Binder edits at the carrier serine of a Streptomyces acyl carrier protein

A serine flanked by an aspartate and a leucine marks the site addressed here, on an acyl carrier protein from Streptomyces. In this family, that serine carries the phosphopantetheine arm. All structures and binding effects below are computed, and none comes from an experiment.

Target sequence: MISQEFTLDTLRDILRQSAGEPEHLPPDSEIAECTFEDIGYDSLARLEACGRIEREYGVSIDAELLRGTATPAELLAAVNGQLVQRVAS

Starting binder sequence: SNEYLDEFVEAFLKGDDEKIKKILEKLGFSDESIKTFMKKLEELKKKFPPDDLEKGVRLFYPLAVDDYFRKMEKENQ

The predicted pose of the binder on its target:
């Protein structure tokens, strides 16, 4: 049975497919709270990943979550918040 | 709102690279940064379906410009 949760591992897979792996990736324990710009994902990578997430999960991602100062944790929370609302209804 | 957004989008959709470069020059981009920006625009054209190009560039432009100025601010500290 496929989980409805959008995970950090899935987000990393989508970003890797869009832009490849950053040369100096932060440790797994820290990456969720690092900004996208500090991780090394540029605006094009973030935009492409966003489109894939919206299509795959049927969600709408606020453009503010695509800023370089946004974090994976913020994006995960926003996507999962929509998925939880859909299941609970 | 971001300066020159509508003008930039129109120039991109028309393939008017000289207009795009002029806008970036007005914003203060260096020649090297303009070359990098133009490469990202070519990647955008390859990655987005034609029907999505206007939406894509309209979202991309303010994000990319903000990224650039944040980078410049950090390098000048």
């Amino acid at each position: 049975m496929i989980s409805q949760e959008f995970t950090l591992d899935t987000l990393r897979d989508i970003l890797r497919q869009s832009a490849g792996e950053p040369e100096h990736l932060p440790p797994d324990s820290e990456i969720a709270e690092c900004t996208f710009e500090d991780i090394g994902y540029d605006s094009l990578a973030r935009l492409e990943a966003c489109g894939r997430i919206e299509r795959e999960y049927g969600v709408s991602i606020d453009a503010e979550l695509l800023r370089g100062t946004a974090t994976p944790a913020e994006l995960l929370a926003a996507v999962n918040g929509q998925l939880v609302q859909r299941v609970a209804s | 709102s971001n300066e020159y957004l509508d003008e930039f989008v129109e120039a991109f959709l028309k393939g008017d690279d000289e207009k795009i470069k002029k806008i970036l020059e007005k914003l203060g981009f260096s020649d090297e940064s303009i070359k990098t920006f133009m490469k990202k625009l070519e990647e955008l054209k390859k990655k987005f379906p034609p029907d999505d190009l206007e939406k894509g560039v309209r979202l991309f432009y303010p994000l990319a410009v903000d990224d650039y100025f944040r980078k410049m601010e950090k390098e000048n500290q």

The 77-residue minibinder meets the target mainly through its third and fourth helices. Each variant is compared with its parent, the best design so far, and all edits are to the binder.

The first variant changes Lys40 to Asp and Lys55 to Arg, and predicted binding is essentially unaffected. Position 40, in helix 3, loses its salt bridge to target Asp42 and only grazes target Leu44. Arg55, in helix 4, gains a bridge to target Glu54 where the lysine had no stable partner. One bridge may offset the other. The starting design remains the parent.

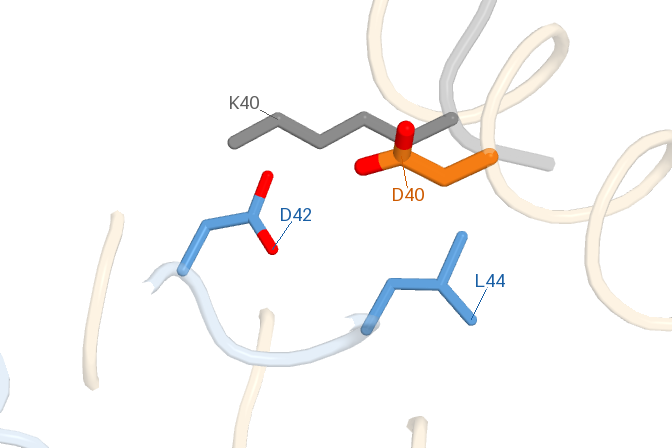
Lys40 to Asp near target Asp42 and Leu44, with the old side chain in gray, the new one in orange and target residues in blue. Each close-up shows one of several predicted models, with close polar atoms joined by dashes; only those that persist from model to model count as bonds in the text.

With Glu43 to Gln and Leu63 to Glu, the modelled interaction loses much of its strength. In the parent, Glu43 rests against target Leu44, and Leu63, in helix 4, lies on target Leu66 and Arg67. The variant has no reliable placement on the target. Putting a charge against a leucine is a plausible cost, although neither edit is tested alone.

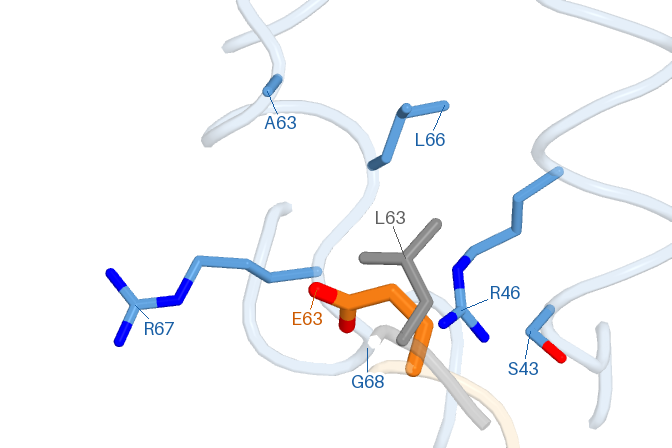
Leu63 to Glu, with target Arg46, Ala63, Leu66 and Arg67.

After Phe48 to Leu, Phe60 to Ile and Arg70 to Leu, predicted binding deteriorates. Loop residue 48 loses its hold on target Leu47, while Ile60 keeps target Ser43 and Leu44 and adds Leu47. Leu70 touches target Glu37 and Thr69 but cannot form the arginine's salt bridge to Glu37. The contact between the two chains' Leu44 residues also disappears, as does the hydrogen bond from binder Lys47 to the backbone of target Ser18. These losses apparently outweigh the gain.

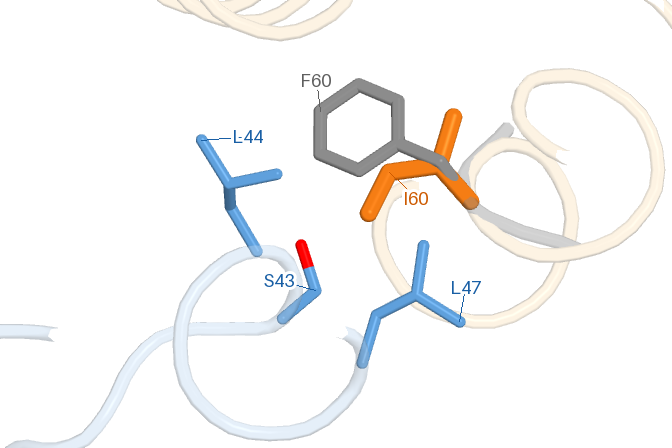
Phe60 to Ile, with target Ser43, Leu44 and Leu47.

For Leu44 to Ala, Phe48 to Ser and Leu63 to His, the prediction is much poorer binding. The original side chains cover target Leu44, Leu47 and Leu66, respectively. All three replacements are smaller or more polar, and no dependable complex emerges, perhaps because too little nonpolar surface remains to cover these leucines.

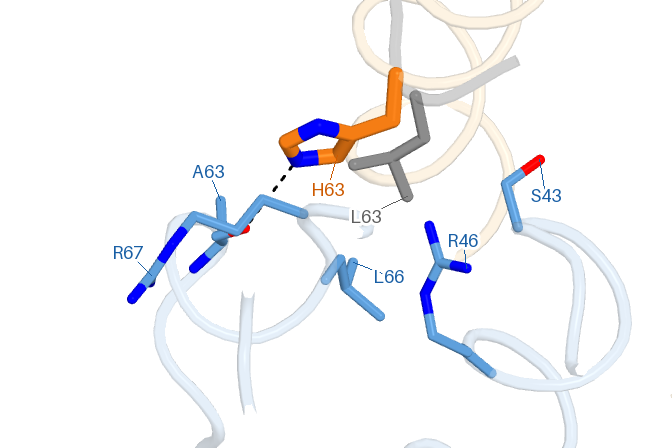
Leu63 to His, with target Ser43, Arg46, Leu66 and Arg67.

The variant with Phe48 to Met, Leu63 to Met and Arg70 to Glu is predicted to interact far more weakly than the parent. Its position on the target is uncertain. The methionines preserve nonpolar character, but Glu70 replaces the salt-bridge partner of target Glu37 with a like charge, so repulsion is one possible cause.

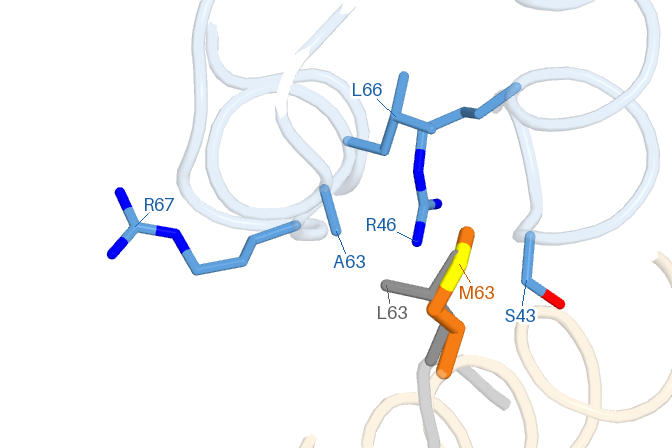
Leu63 to Met, with target Ala63, Leu66 and Arg67.

Following Glu43 to Arg, Lys47 to Arg and Arg70 to Lys, computed binding falls sharply. In the parent, Lys47 of helix 3 pairs with target Glu48, and Arg70 pairs with target Glu37. Both positions stay positive, yet the variant finds no convincing binding mode. The charge reversal beside target Leu44 is the most drastic edit, but the contacts do not establish a cause.

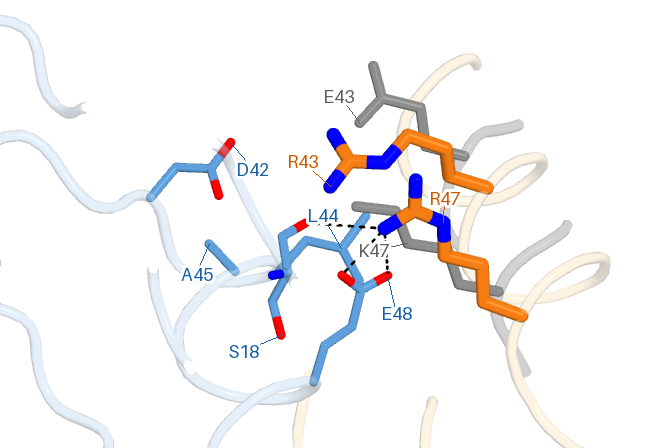
Lys47 to Arg and Glu43 to Arg, with target Ser18, Asp42, Leu44 and Glu48.

The net prediction for Lys40 to Ala, Phe60 to Val and Arg70 to Tyr is much poorer binding. The edits remove the charges that pair with target Asp42 and Glu37 and shrink the side chain over target Ser43 and Leu44. The complex cannot be modelled with confidence, possibly because packing and charge pairing are depleted together.

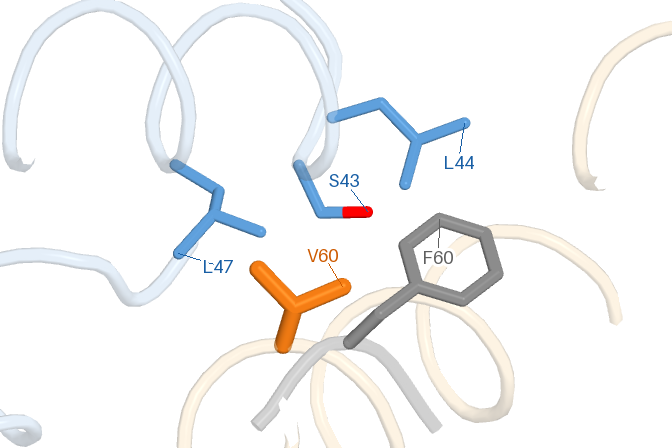
Phe60 to Val, with target Ser43, Leu44 and Leu47.

With Leu44 to Pro and Leu63 to Val, the interaction is expected to weaken greatly. No trustworthy arrangement replaces the parent's contacts with target Leu44, Leu66 and Arg67. Proline lacks the backbone NH needed within a helix and may distort helix 3, while valine has a shorter reach than leucine.

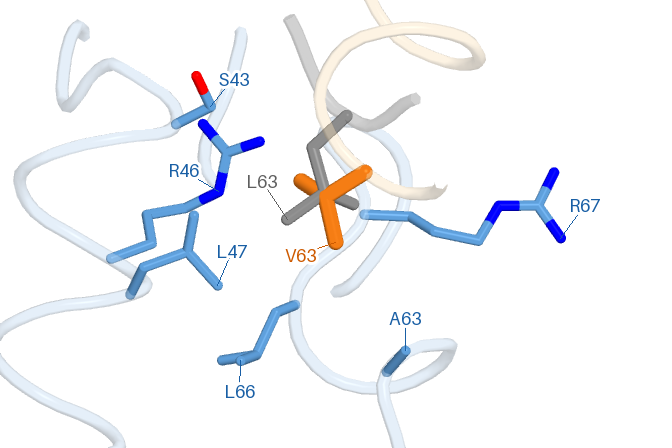
Leu63 to Val, with target Leu47, Ala63, Leu66 and Arg67.

After Lys47 to Ala, Leu59 to Phe and Leu63 to Gln, predicted binding deteriorates severely. Alanine cannot reproduce the lysine's links to target Ser18 and Glu48, and glutamine makes the contact with target Leu66 more polar. Phenylalanine enlarges a helix 4 side chain that sits on target Leu47. With no well-defined complex, the three effects cannot be separated.

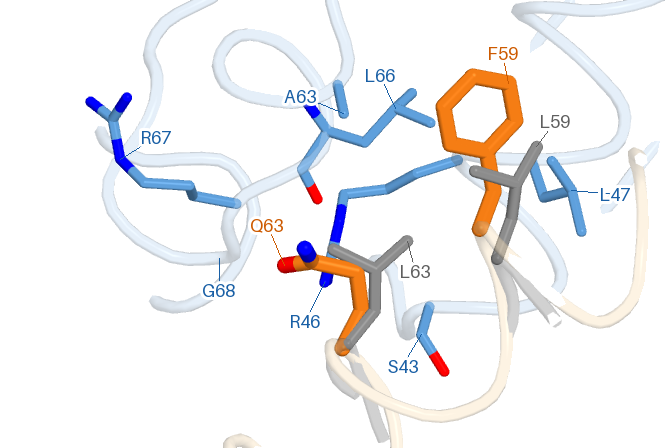
Leu63 to Gln and Leu59 to Phe, with target Leu47, Ala63, Leu66 and Arg67.

For Lys40 to Phe and Glu43 to Trp, the computed result is far poorer binding. Two bulky rings replace the charged residues that meet target Asp42 and Leu44, and the binder's placement becomes unreliable. Loss of the Asp42 bridge alone seems insufficient, since the first variant tolerates it, albeit with a new bridge elsewhere. Crowding may contribute.

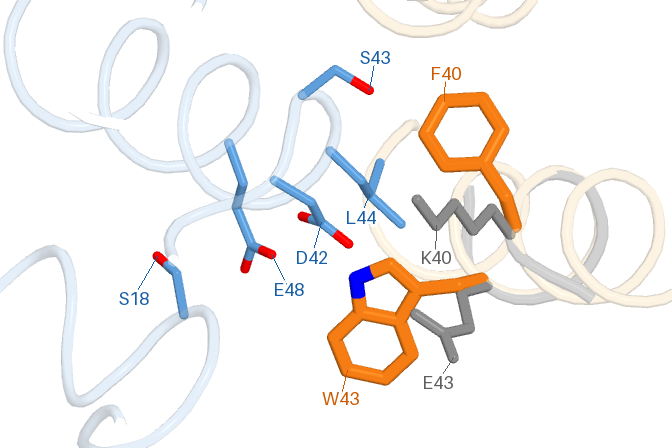
Glu43 to Trp and Lys40 to Phe, overlaid on the parent's pose, with target Asp42, Ser43 and Leu44.

The variant with Glu43 to Gln, Lys47 to Met and Asp67 to Gly loses much of the parent's predicted strength. In the parent, Asp67 forms a salt bridge with target Arg46 and a hydrogen bond to the backbone of target Ser43. Glycine offers neither and may loosen helix 4, while Met47 cannot form a bridge to target Glu48. No credible complex is obtained.

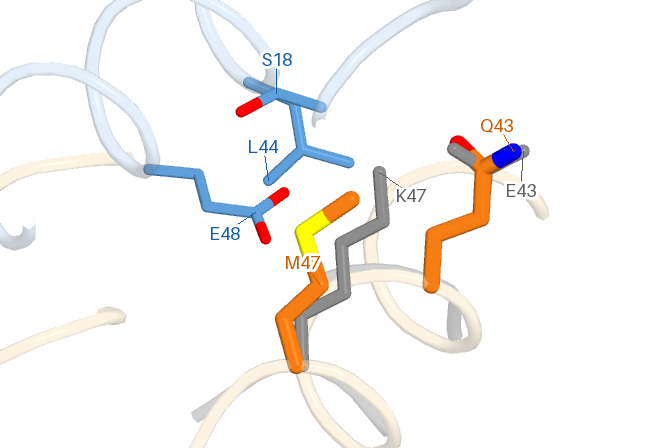
Lys47 to Met and Glu43 to Gln, with target Ser18, Leu44 and Glu48.

Following Lys47 to Arg and Leu63 to His, modelled binding declines. Arg47 keeps the links to target Ser18 and Glu48 but loses the lysine's close packing against Glu48. His63 still lies on target Leu66 and Arg67 and adds a hydrogen bond to the backbone of target Ala63, while binder Leu59 gains target Leu66. These contacts do not readily explain the decline. Because this complex holds together, the earlier collapses involving either edit probably depend on the accompanying changes. The parent is still the starting design.

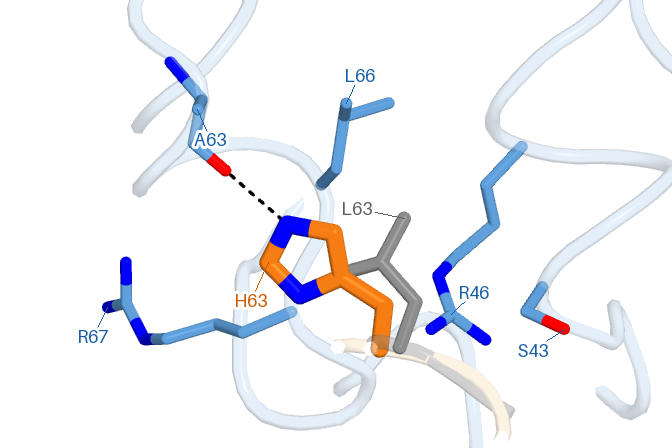
Leu63 to His, with target Ala63, Leu66 and Arg67.

The prediction for Asp52 to Glu, Leu59 to Phe and Pro62 to Ile, all in helix 4, is improved binding. Where Leu59 touches only target Leu47, Phe59 also reaches target Asp62, Ala63 and Leu66. Positions 52 and 62 previously lacked stable partners. Now the longer Glu52 forms a salt bridge with target Arg55, and Ile62 rests on target Ala63, while removing the proline may also steady the helix. Binder Lys55 gains a bridge to target Glu54 and binder Phe60 gains target Leu47, although the links to target Ser18 and Asp38 are lost. Broader coverage probably explains the gain, and Phe59 now looks an unlikely sole cause of the earlier loss that included it. All three edits are carried forward.

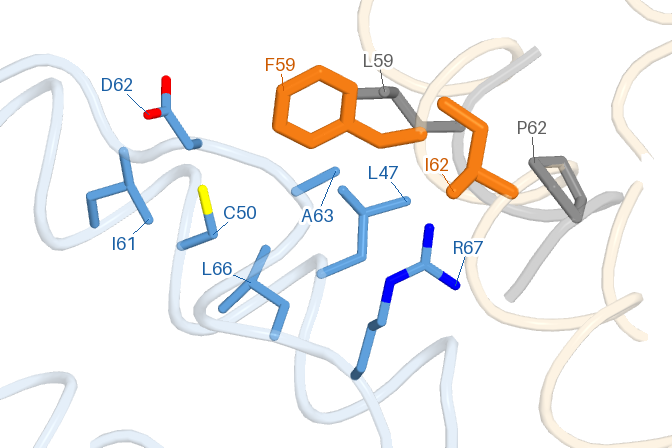
Leu59 to Phe and Pro62 to Ile, with target Leu47, Asp62, Ala63 and Leu66.

With Glu52 to Pro and Lys55 to Pro, the computed interaction is far weaker than that of the new parent. The edits remove the salt bridges to target Arg55 and Glu54, and the binder has no dependable position. Two prolines so close together may also disrupt helix 4.

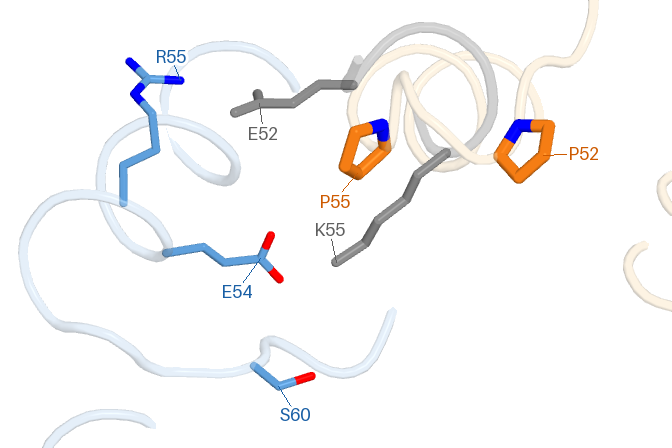
Lys55 to Pro and Glu52 to Pro, with target Glu54, Arg55 and Ser60.

After Leu44 to Ile and Gly56 to Ala, predicted binding improves. In the parent, binder Leu44 only brushes target Leu44 and Leu47, whereas Ile44 sits firmly against both. Ala56, like the glycine, makes marginal contact with target Leu47, but alanine generally favors a helix more. Either better fit or a steadier helix 4 could be responsible. This variant becomes the parent.

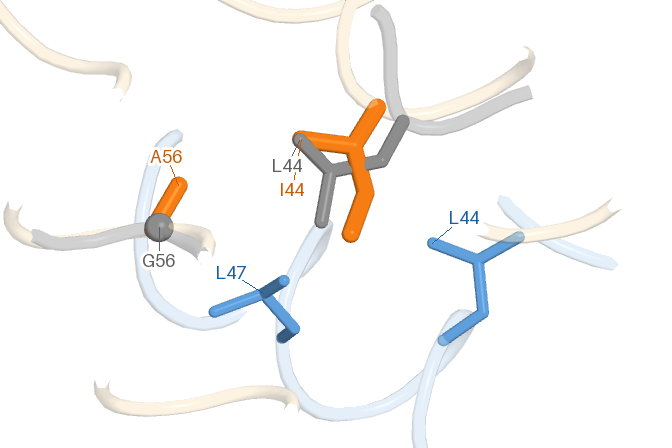
Leu44 to Ile and Gly56 to Ala, with target Leu44 and Leu47.

For Glu52 to Ala, Phe59 to Tyr and Asp67 to Glu, the expected result is much poorer binding. In this parent, Phe59 also touches target Cys50 and Ile61. Tyr59 gives up that packing and instead hydrogen-bonds to the Ile61 backbone. Ala52 loses the bridge to target Arg55, and Glu67 loses the bridge to target Arg46 while staying near the like charge of target Glu37. Binder Lys40 and Phe60 also lose target Leu44, and binder Lys74 loses Glu37. One new hydrogen bond seems poor compensation.

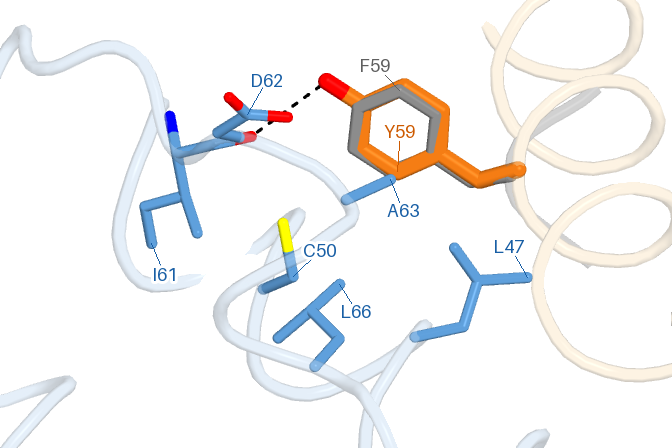
Phe59 to Tyr, with target Leu47, Cys50, Ile61 and Leu66.

The variant with Phe59 to Leu, Ala64 to Asn and Lys74 to Asn is predicted to interact much more weakly. Leu59 retains only target Leu47 and Ala63, and binder Ile62 slips off Ala63. Asn64 turns a faint contact with target Ser43 into a hydrogen bond, but Asn74 loses the bridge to target Glu37. Reduced packing and the missing bridge may both matter.

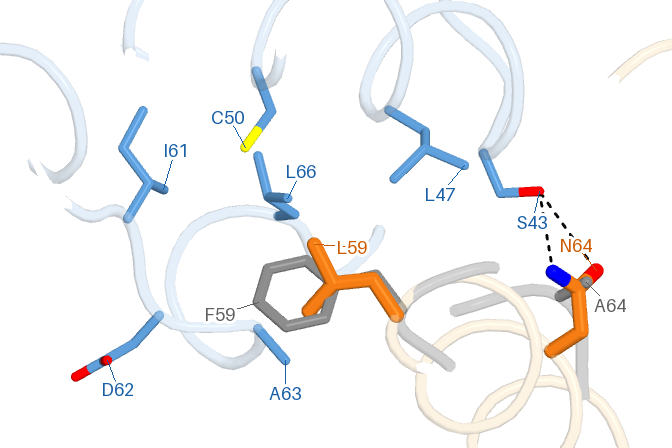
Phe59 to Leu and Ala64 to Asn, with target Ser43, Leu47, Cys50, Ala63 and Leu66.

Following Ile44 to Asn, Phe59 to Met and Ile62 to Glu, modelled binding drops steeply. Asn44 keeps target Leu44 but loses Leu47, and Met59 no longer reaches target Ile61 or Asp62. Glu62 still touches target Ala63, now placing a charge by a nonpolar group. Binder Glu52 approaches the like charge of target Glu54, and packing around target Leu44 and Glu48 thins. The pattern suggests a poorer fit across the nonpolar center.

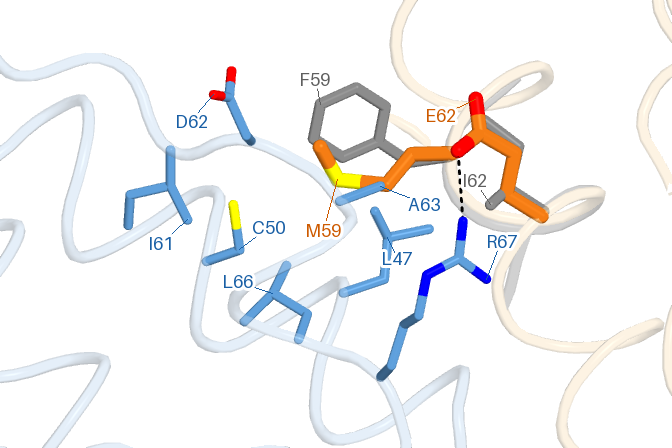
Phe59 to Met and Ile62 to Glu, with target Leu47, Ile61, Asp62 and Ala63.

For Glu43 to Asp, Phe59 to Leu and Asp66 to Lys, the prediction is much poorer binding. Asp43 preserves the contact with target Leu44, and Lys66 exchanges a bridge to target Arg67 for one to target Glu64. Leu59 again touches only target Leu47 and Ala63, while binder Ile62 and Leu63 lose target Ala63 and Arg67, respectively. The same shrinkage in both variants that restore Leu59 suggests that the ring matters, though no variant isolates it.

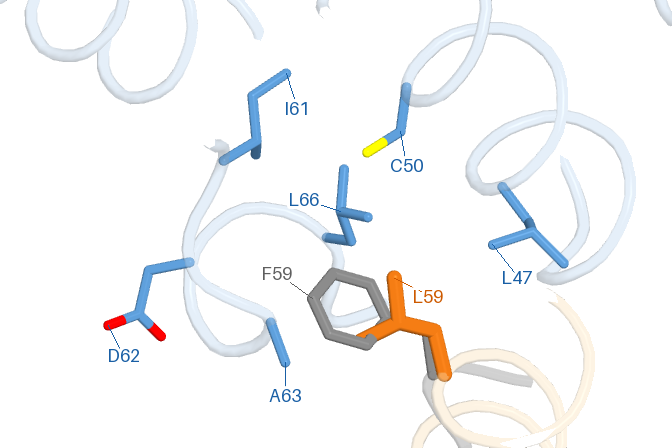
Phe59 to Leu, with target Leu47, Cys50, Ile61, Ala63 and Leu66.

The best design overall carries Leu44 to Ile, Asp52 to Glu, Gly56 to Ala, Leu59 to Phe and Pro62 to Ile. Its interface is modelled with confidence, and its predicted binding is far better than that of the starting design.

Final binder sequence: SNEYLDEFVEAFLKGDDEKIKKILEKLGFSDESIKTFMKKLEEIKKKFPPDELEKAVRFFYILAVDDYFRKMEKENQ

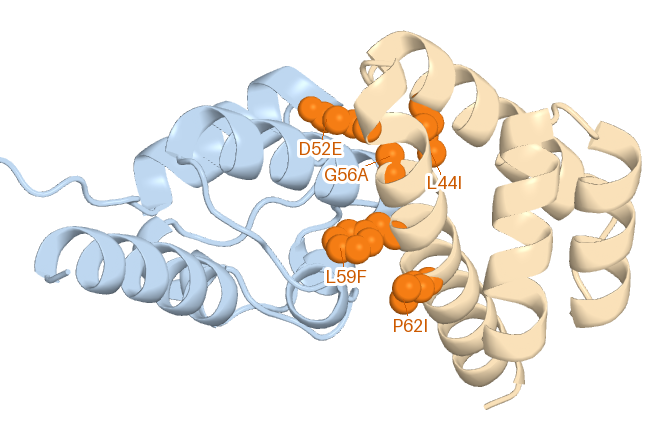
The final complex, with the target in pale blue, the binder in pale orange and side chains that differ from the start as orange spheres.

The predictions favor a binder that covers target Leu44, Leu47, Ala63 and Leu66 with well-fitted nonpolar side chains. On the binder, phenylalanine at 59 has the widest reach, supported by isoleucine at 44 and 62, phenylalanine at 48 and 60, and leucine at 63. Around this center they favor complementary charges: binder Lys47 with target Glu48, Glu52 with Arg55, Lys55 with Glu54, Asp66 with Arg67, Asp67 with Arg46, and Arg70 and Lys74 with Glu37. The bridge from binder Lys40 to target Asp42 appears more negotiable.

They disfavor smaller or more polar residues in the center, bulky rings at binder positions 40 and 43, loss of several charge pairs, and new prolines or glycines in the contacting helices. Added hydrogen bonds do not appear to repay lost packing. Because every variant combines edits, these preferences are inferences from the pattern as a whole.